Client: This site on the flagellar hook-length control protein FliK, from Micrococcales, is mostly leucine, valine, alanine and proline, with few polar groups to grip. How should a 63-residue minibinder fit such a greasy surface?

The target is: MSAVRTEMSLAETLNELGLLGGRTLPRFVTSVGGAGDELEVVADARAVKNLPGPLKLATRLVPAVRSRLRVESFDGGVAVLAVDASAGGLPAHKLLGLAKHRIESVLAAKGLPAGSVQIRPDARIALDVQRLLAARHPGTVVQGMSFTDGRVAVDTAA

The starting binder is: DPEIDTFDLDRFARAPGSREFLRNSLEIAMLMGDDPEATRDFTRDAIRLWRRLEAEREAAASQ

Structure prediction before any mutation:
């Protein structure tokens, strides 16, 4: 059996993984792009809902947030994502560590399998692509995931 | 929340490294979606971290 490579938008990928609930990306996401193996997501920080007052006021200092992501590794159905801005400094690692349980709790409330999205200490995100796809695509083996020119490439075999 | 409500934004904005810290904080807050309790609790934790880093920087500068 040979692998089939499917290229999808970020929104399509997140919906296949059950992370977006059939919706479009949040309105604060203004673009998804990137070159080569980097995915770039740009957000309008001023459009983010539910920010507490200090963060909301501070968005005048950082009105746009740019995040660059790469798939650092894929093994055993698990993609490890490196976030470029989060990898840049000591505060990013500590901030992500502080948020880890809250992020995982929000995702658990959406009904995702336990452990399918994990925030790691080195500002990496482990995404169990195989487990997340199992509900929608039983019997499908995920052999790879990568970013290609602003899109997501997923390699599968039945 | 008294820690959030009393945070001195003007002092923060002038401090070294504040823009990078804010950018990272906003990026992470976005991962919580529209959960206001989680976002509020994260903001409090981030303020506590900033104050600790500020104190460490000030202690190092006085040596």
């Amino acid at each position: 059996m040979s692998a089939v490579r499917t290229e999808m938008s970020l929104a399509e990928t997140l919906n296949e993984l059950g992370l977006l609930g059939g919706r479009t990306l949040p309105r604060f996401v203004t673009s998804v792009g990137g070159a080569g193996d980097e995915l770039e997501v740009v957000a309008d920080a001023r459009a983010v809902k539910n920010l507490p007052g200090p963060l909301k006021l501070a968005t005048r200092l950082v009105p746009a947030v740019r995040s660059r992501l790469r798939v650092e590794s894929f093994d055993g159905g698990v993609a490890v994502l490196a976030v470029d801005a989060s990898a840049g400094g000591l505060p990013a690692h500590k901030l992500l560590g502080l948020a880890k349980h809250r992020i995982e709790s929000v995702l658990a409330a959406k009904g995702l399998p336990a452990g399918s999205v994990q925030i790691r200490p080195d500002a990496r995100i482990a995404l169990d692509v195989q487990r997340l796809l199992a509900a929608r695509h039983p019997g499908t083996v995920v052999q790879g995931m990568s970013f290609t020119d602003g899109r997501v490439a997923v390699d599968t075999a039945a | 929340d008294p820690e959030i409500d009393t945070f001195d934004l003007d002092r923060f904005a002038r401090a070294p490294g504040s823009r990078e810290f804010l950018r990272n904080s906003l990026e992470i807050a976005m991962l919580m979606g529209d959960d206001p309790e989680a976002t509020r609790d994260f903001t409090r934790d981030a303020i506590r971290l900033w104050r600790r880093l500020e104190a460490e920087r000030e202690a190092a500068a006085s040596q």

Consultant: We can compare each mutant with the reference, meaning the best design so far, and keep its replacements only if it ranks higher. All structures and binding effects here are computed, with none measured.

Client: Binder L9, in helix 2, rests against target L57. Does L9F improve binding over the start?

Consultant: Yes, predicted binding improves greatly. F9 keeps target L57 and adds P54, A58 and L61, so the ring probably covers a hydrophobic patch that leucine only partly reaches. This becomes the reference.

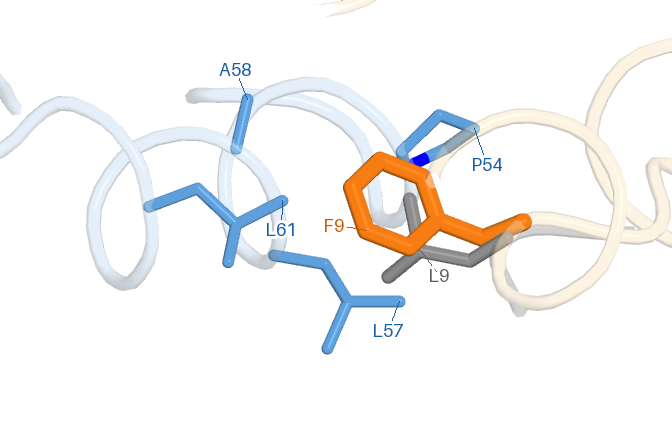
L9F beside target P54, L57, A58 and L61, with the old side chain gray, the new one orange and target residues blue. Each close-up shows one of several predicted models, with close polar atoms joined by dashes; the description keeps to bonds found in a majority of the models.

Client: Binder L22 in helix 3 touches target A58 and L61, while T39 in helix 4 touches target L51 and P52. Does L22A/T39N make the binder stick better?

Consultant: Yes, it improves modelled binding, and both replacements carry forward. A22 only grazes the target, N39 keeps target P52, and binder A13 now meets target L61. A smaller residue at 22 may let its neighbours settle closer, but this pair alone cannot assign credit.

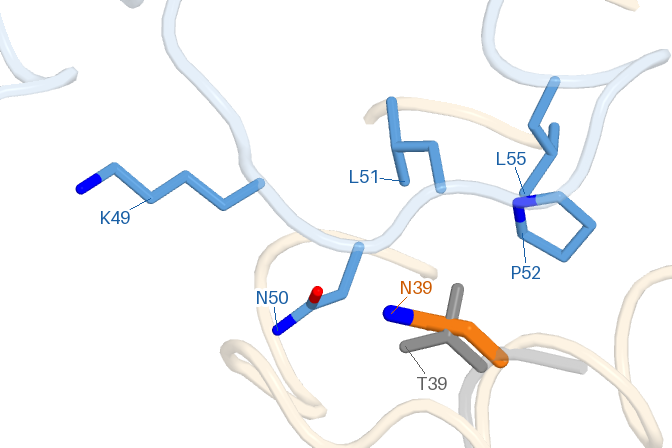
T39N near target N50, L51, P52 and L55.

Client: Binder L26 in helix 3 lies against target L55, A58 and T59, and A46 in helix 4 skims target L95 and L98. Is L26E/A46L worse than the reference?

Consultant: Yes, it is predicted to be far worse. E26 touches target A45 instead, L46 meets target L55, and the salt bridge from binder D41 to target R102 disappears. Burying a carboxylate among nonpolar groups is a likely cost, though the larger L46 could contribute.

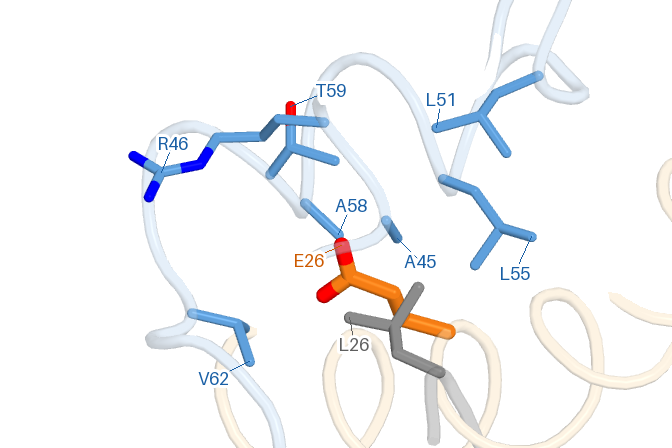
L26E among target A45, L55, A58 and T59.

Client: Binder L31 in helix 3 contacts target I103, and D41 in helix 4 makes that bridge to target R102. What is the expected outcome of L31M/D41Y?

Consultant: Probably unchanged binding. M31 still meets target I103, and Y41 lies against target R102. Binder positions 41 and 45 both lose their salt bridges, which suggests that these are dispensable or that the new packing compensates.

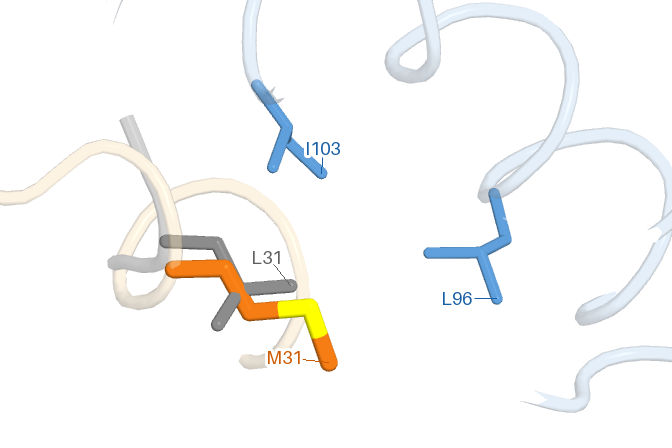
L31M beside target L96 and I103.

Client: Returning to binder L26, against target L55, A58 and T59, does L26F improve on the reference?

Consultant: No, predicted binding declines sharply. F26 keeps those partners and adds target A45 and V62, but binder E27 loses its hydrogen bond to target S67. The ring may be too bulky to fit without disturbing its neighbours, even though it touches more.

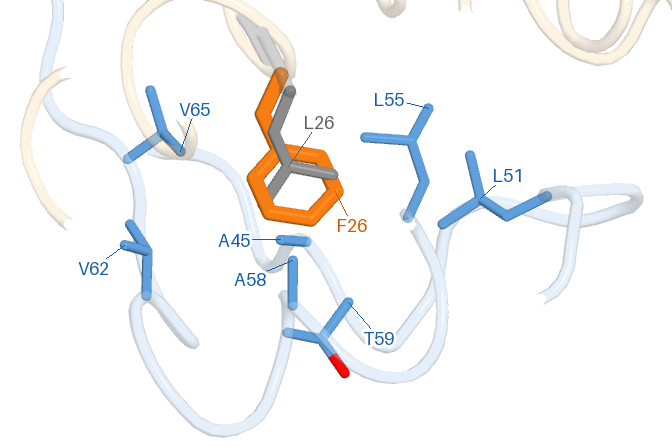
L26F among target A45, L55, A58, T59 and V62.

Client: Binder A13, in helix 2, sits against target L61. Does A13T tighten binding?

Consultant: No, computed binding stays roughly where it was. T13 only brushes target L61, which loses binder F9 but gains packing from binder R19. These small shifts may cancel out.

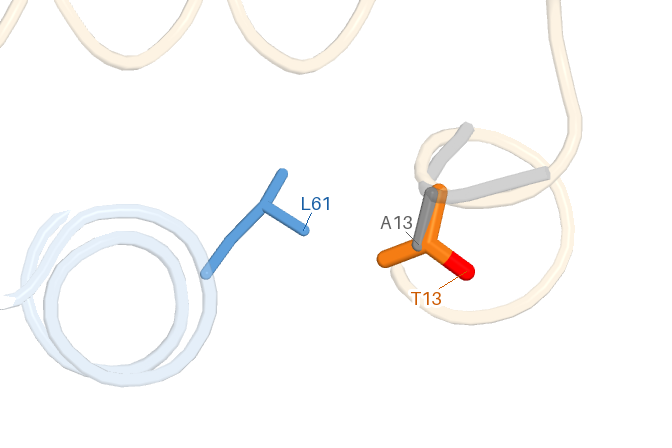
A13T next to target L61.

Client: Binder L31 leans on target I103. Is the L31A mutant a worse binder than the reference?

Consultant: Yes, far worse in the prediction. No reliable bound arrangement emerges, so its contacts cannot be described. Since methionine is tolerated here alongside D41Y, the position probably needs a hydrophobic side chain long enough to reach target I103.

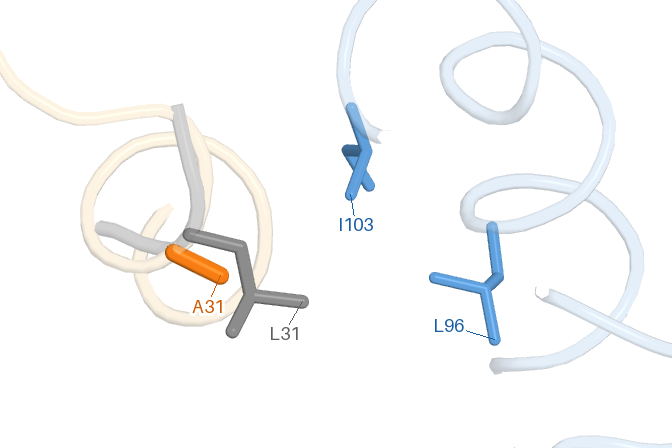
L31A, laid onto the earlier design's pose, beside target L96 and I103.

Client: Binder N24 in helix 3 touches target A92, while L53 in helix 4 has no consistent partner. What should I expect from N24V/L53Y?

Consultant: Probably little change in predicted binding. V24 contacts target A92 and L95, and Y53 reaches target P91. The added contacts bring no evident benefit, so the reference stands.

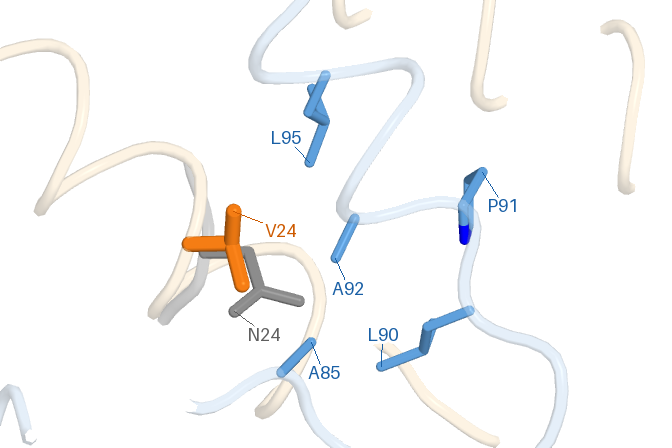
N24V near target P91, A92 and L95.

Client: Binder F9 covers target L57, A58 and L61. Binder E27, in helix 3, touches target V65 and hydrogen-bonds to S67. Does F9L/E27Y improve binding?

Consultant: No, modelled binding falls steeply. L9 reaches only target P54 and L57, while Y27 lies against target V65, S67, V83 and A85 without the hydrogen bond. Given the L9F result, losing that ring probably hurts, but tyrosine's share cannot be separated.

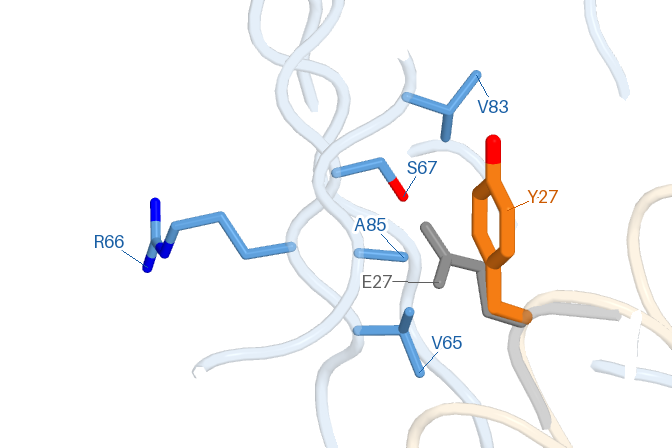
E27Y beside target V65, S67, V83 and A85.

Client: Binder R40, in helix 4, hardly reaches target P52. Does reversing its charge with R40E help the binder stick?

Consultant: No, predicted binding stays about level. E40 is just as marginal against target P52, so this position seems too peripheral for its charge to matter much.

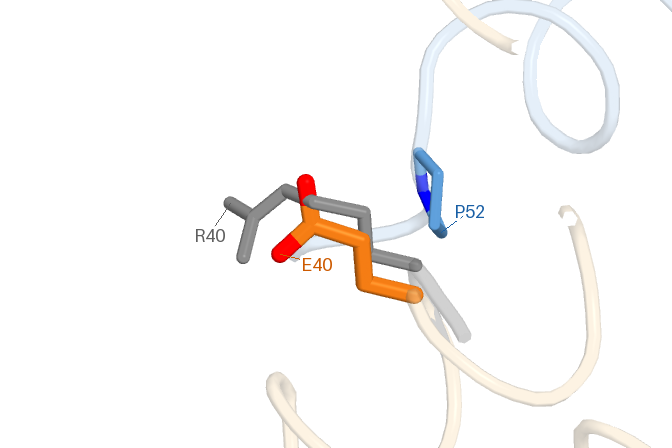
R40E near target P52.

Client: Binder R19, in helix 3, hydrogen-bonds to the backbone of target L61. Is R19P worse than the reference?

Consultant: No, they are predicted to be comparable. P19 loses the bond and only skims target V62. The bond apparently adds little, and proline may be tolerated because it sits early in the helix.

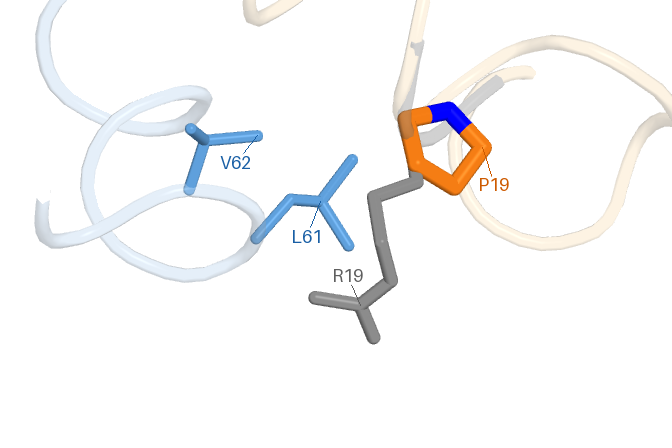
R19P beside target L61 and V62.

Client: Binder N39 rests on target P52. What is the expected outcome of N39T?

Consultant: Probably improved binding. T39 also touches target P52, while binder I4, M32 and T43 gain contacts with target P52, A99 and L55, respectively. A compact hydroxyl side chain may seat helix 4 better than the amide does. The reference is now the start plus L9F/L22A, which points to L22A as the helpful half of the earlier pair.

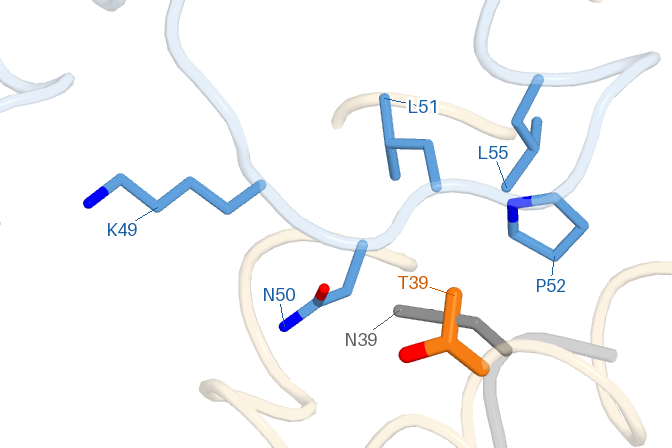
N39T near target N50, L51, P52 and L55.

Client: Binder P36, early in helix 4, contacts target N50. Does P36K improve on this new reference?

Consultant: No, computed binding is on a par. K36 keeps the contact with target N50, which suggests that the proline ring is not essential.

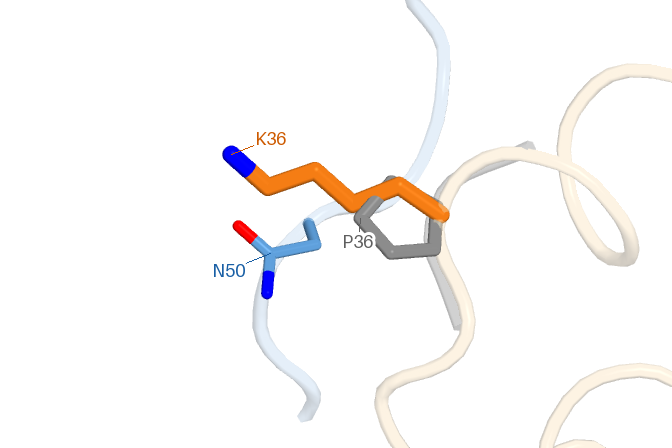
P36K next to target N50.

Client: Back at binder R19, with its bond to the backbone of target L61, does R19V give a firmer hold?

Consultant: No, modelled binding hardly moves. Like proline, valine gives up the bond and just brushes target V62, further evidence that the arginine contributes little.

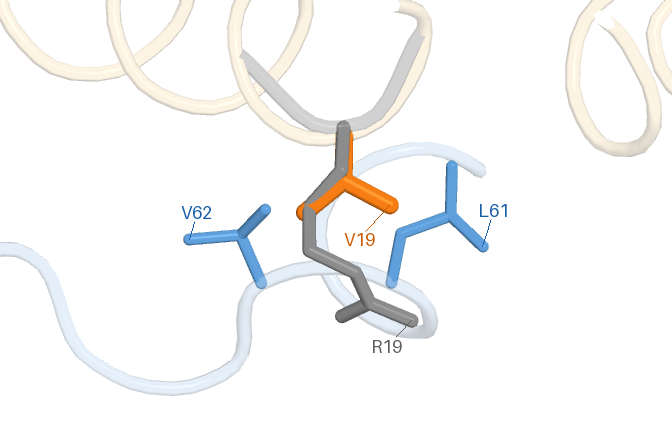
R19V beside target L61 and V62.

Client: Binder T43, in helix 4, nestles against target P52, P54 and L55. Is T43F worse?

Consultant: Yes, it is predicted to be much worse. F43 retains only target L55, binder F7 and A13 lose target P54 and L61, and binder R23 loses its hydrogen bond to the backbone of target R66. Binder R44 also approaches the like-charged target R102. Such scattered changes suggest that the ring pushes the binder out of position.

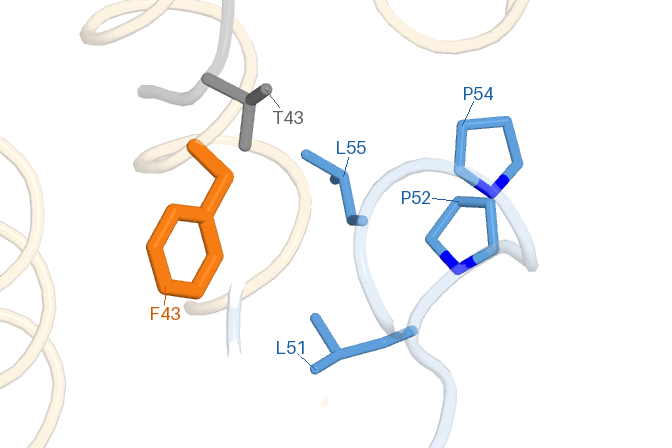
T43F among target L51, P52, P54 and L55.

Client: Binder N24 touches target A92. What do you expect of N24W?

Consultant: Binding is expected to stay about the same. Despite its size, W24 still has only target A92 as a steady partner. Together with the valine mutant, this suggests spare room with little to gain from filling it.

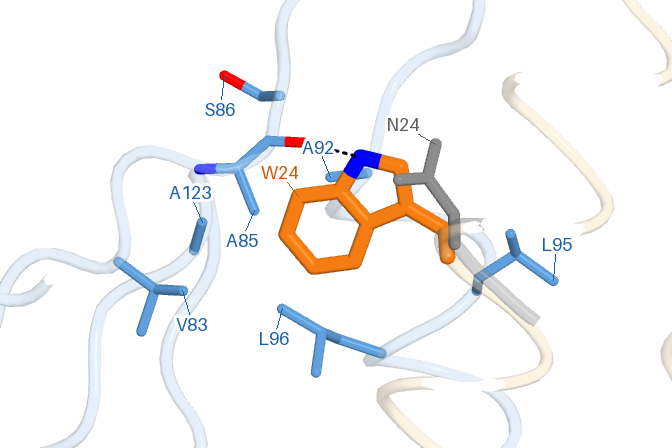
N24W near target A85, A92, L95 and L96.

Client: Binder T39 sits on target P52. Does T39S improve binding?

Consultant: No, predicted binding matches the reference, so threonine stays. S39 keeps target P52, implying that threonine's methyl group is optional. The shared contact does not itself explain why asparagine ranks lower.

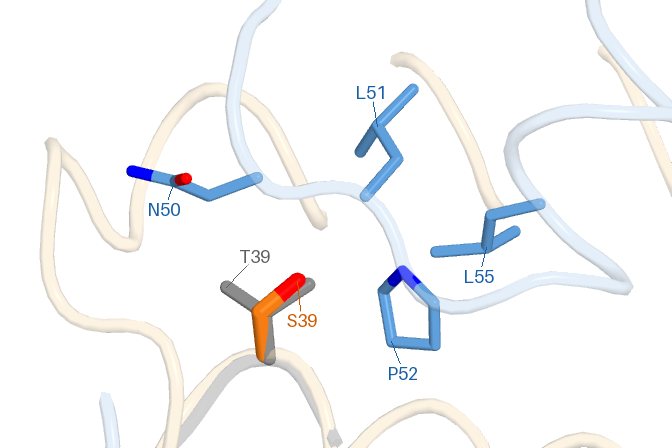
T39S beside target N50, L51, P52 and L55.

Client: In helix 3, binder E20 grazes target A87, G88 and G89, and binder S25 grazes target L55 and L95. Does E20S/S25M make it stick better?

Consultant: No, it makes modelled binding worse. S20 stays marginal and M25 presses against target L55 and L95, but binder R23 loses its bond to the backbone of target R66. Methionine may crowd the interface, although neither replacement is tested alone.

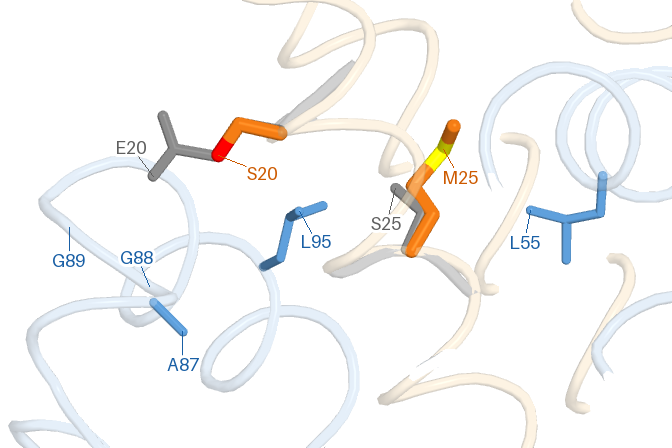
E20S/S25M near target L55, A87, G88, G89 and L95.

Client: Which design ranks highest overall?

Consultant: The L9F/L22A mutant, which is predicted to bind far better than the start.

Its sequence is: DPEIDTFDFDRFARAPGSREFARNSLEIAMLMGDDPEATRDFTRDAIRLWRRLEAEREAAASQ

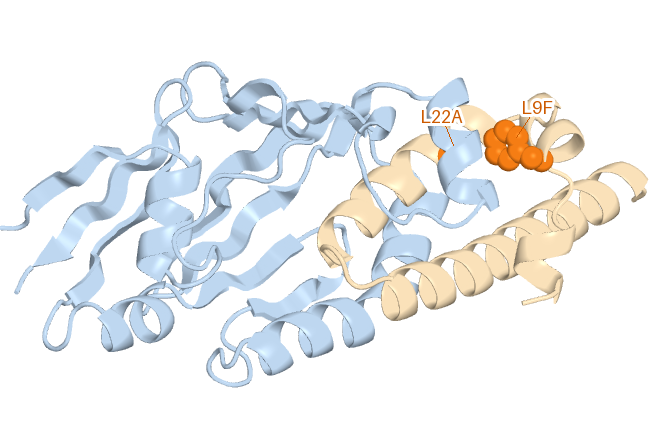
The whole final complex, with the target pale blue, the binder pale orange and the L9F and L22A side chains as orange spheres.

Client: What does this target want from a binder?

Consultant: The predictions favor hydrophobic side chains sized to each spot. On the binder, that means phenylalanine at 9 over target L57, A58 and L61, a small alanine at 22, leucine at 26 against target L55, A58 and T59, and a long nonpolar residue at 31 reaching target I103. Near target P52, they favor threonine or serine at binder 39 and threonine over phenylalanine at 43.

The best model also packs binder F21, I28, M30, M32, F42 and L49 against the target, though none is varied here. It keeps the hydrogen bonds from binder E27 and R23 to target S67 and R66, one or the other of which is missing in several poorer mutants. Binder positions 13, 19, 24, 36 and 40 tolerate the replacements tried.

The predictions argue against phenylalanine at 26 or 43, alanine at 31 and, less certainly, a charge at 26. They favor added contact only where the rest of the interface stays seated.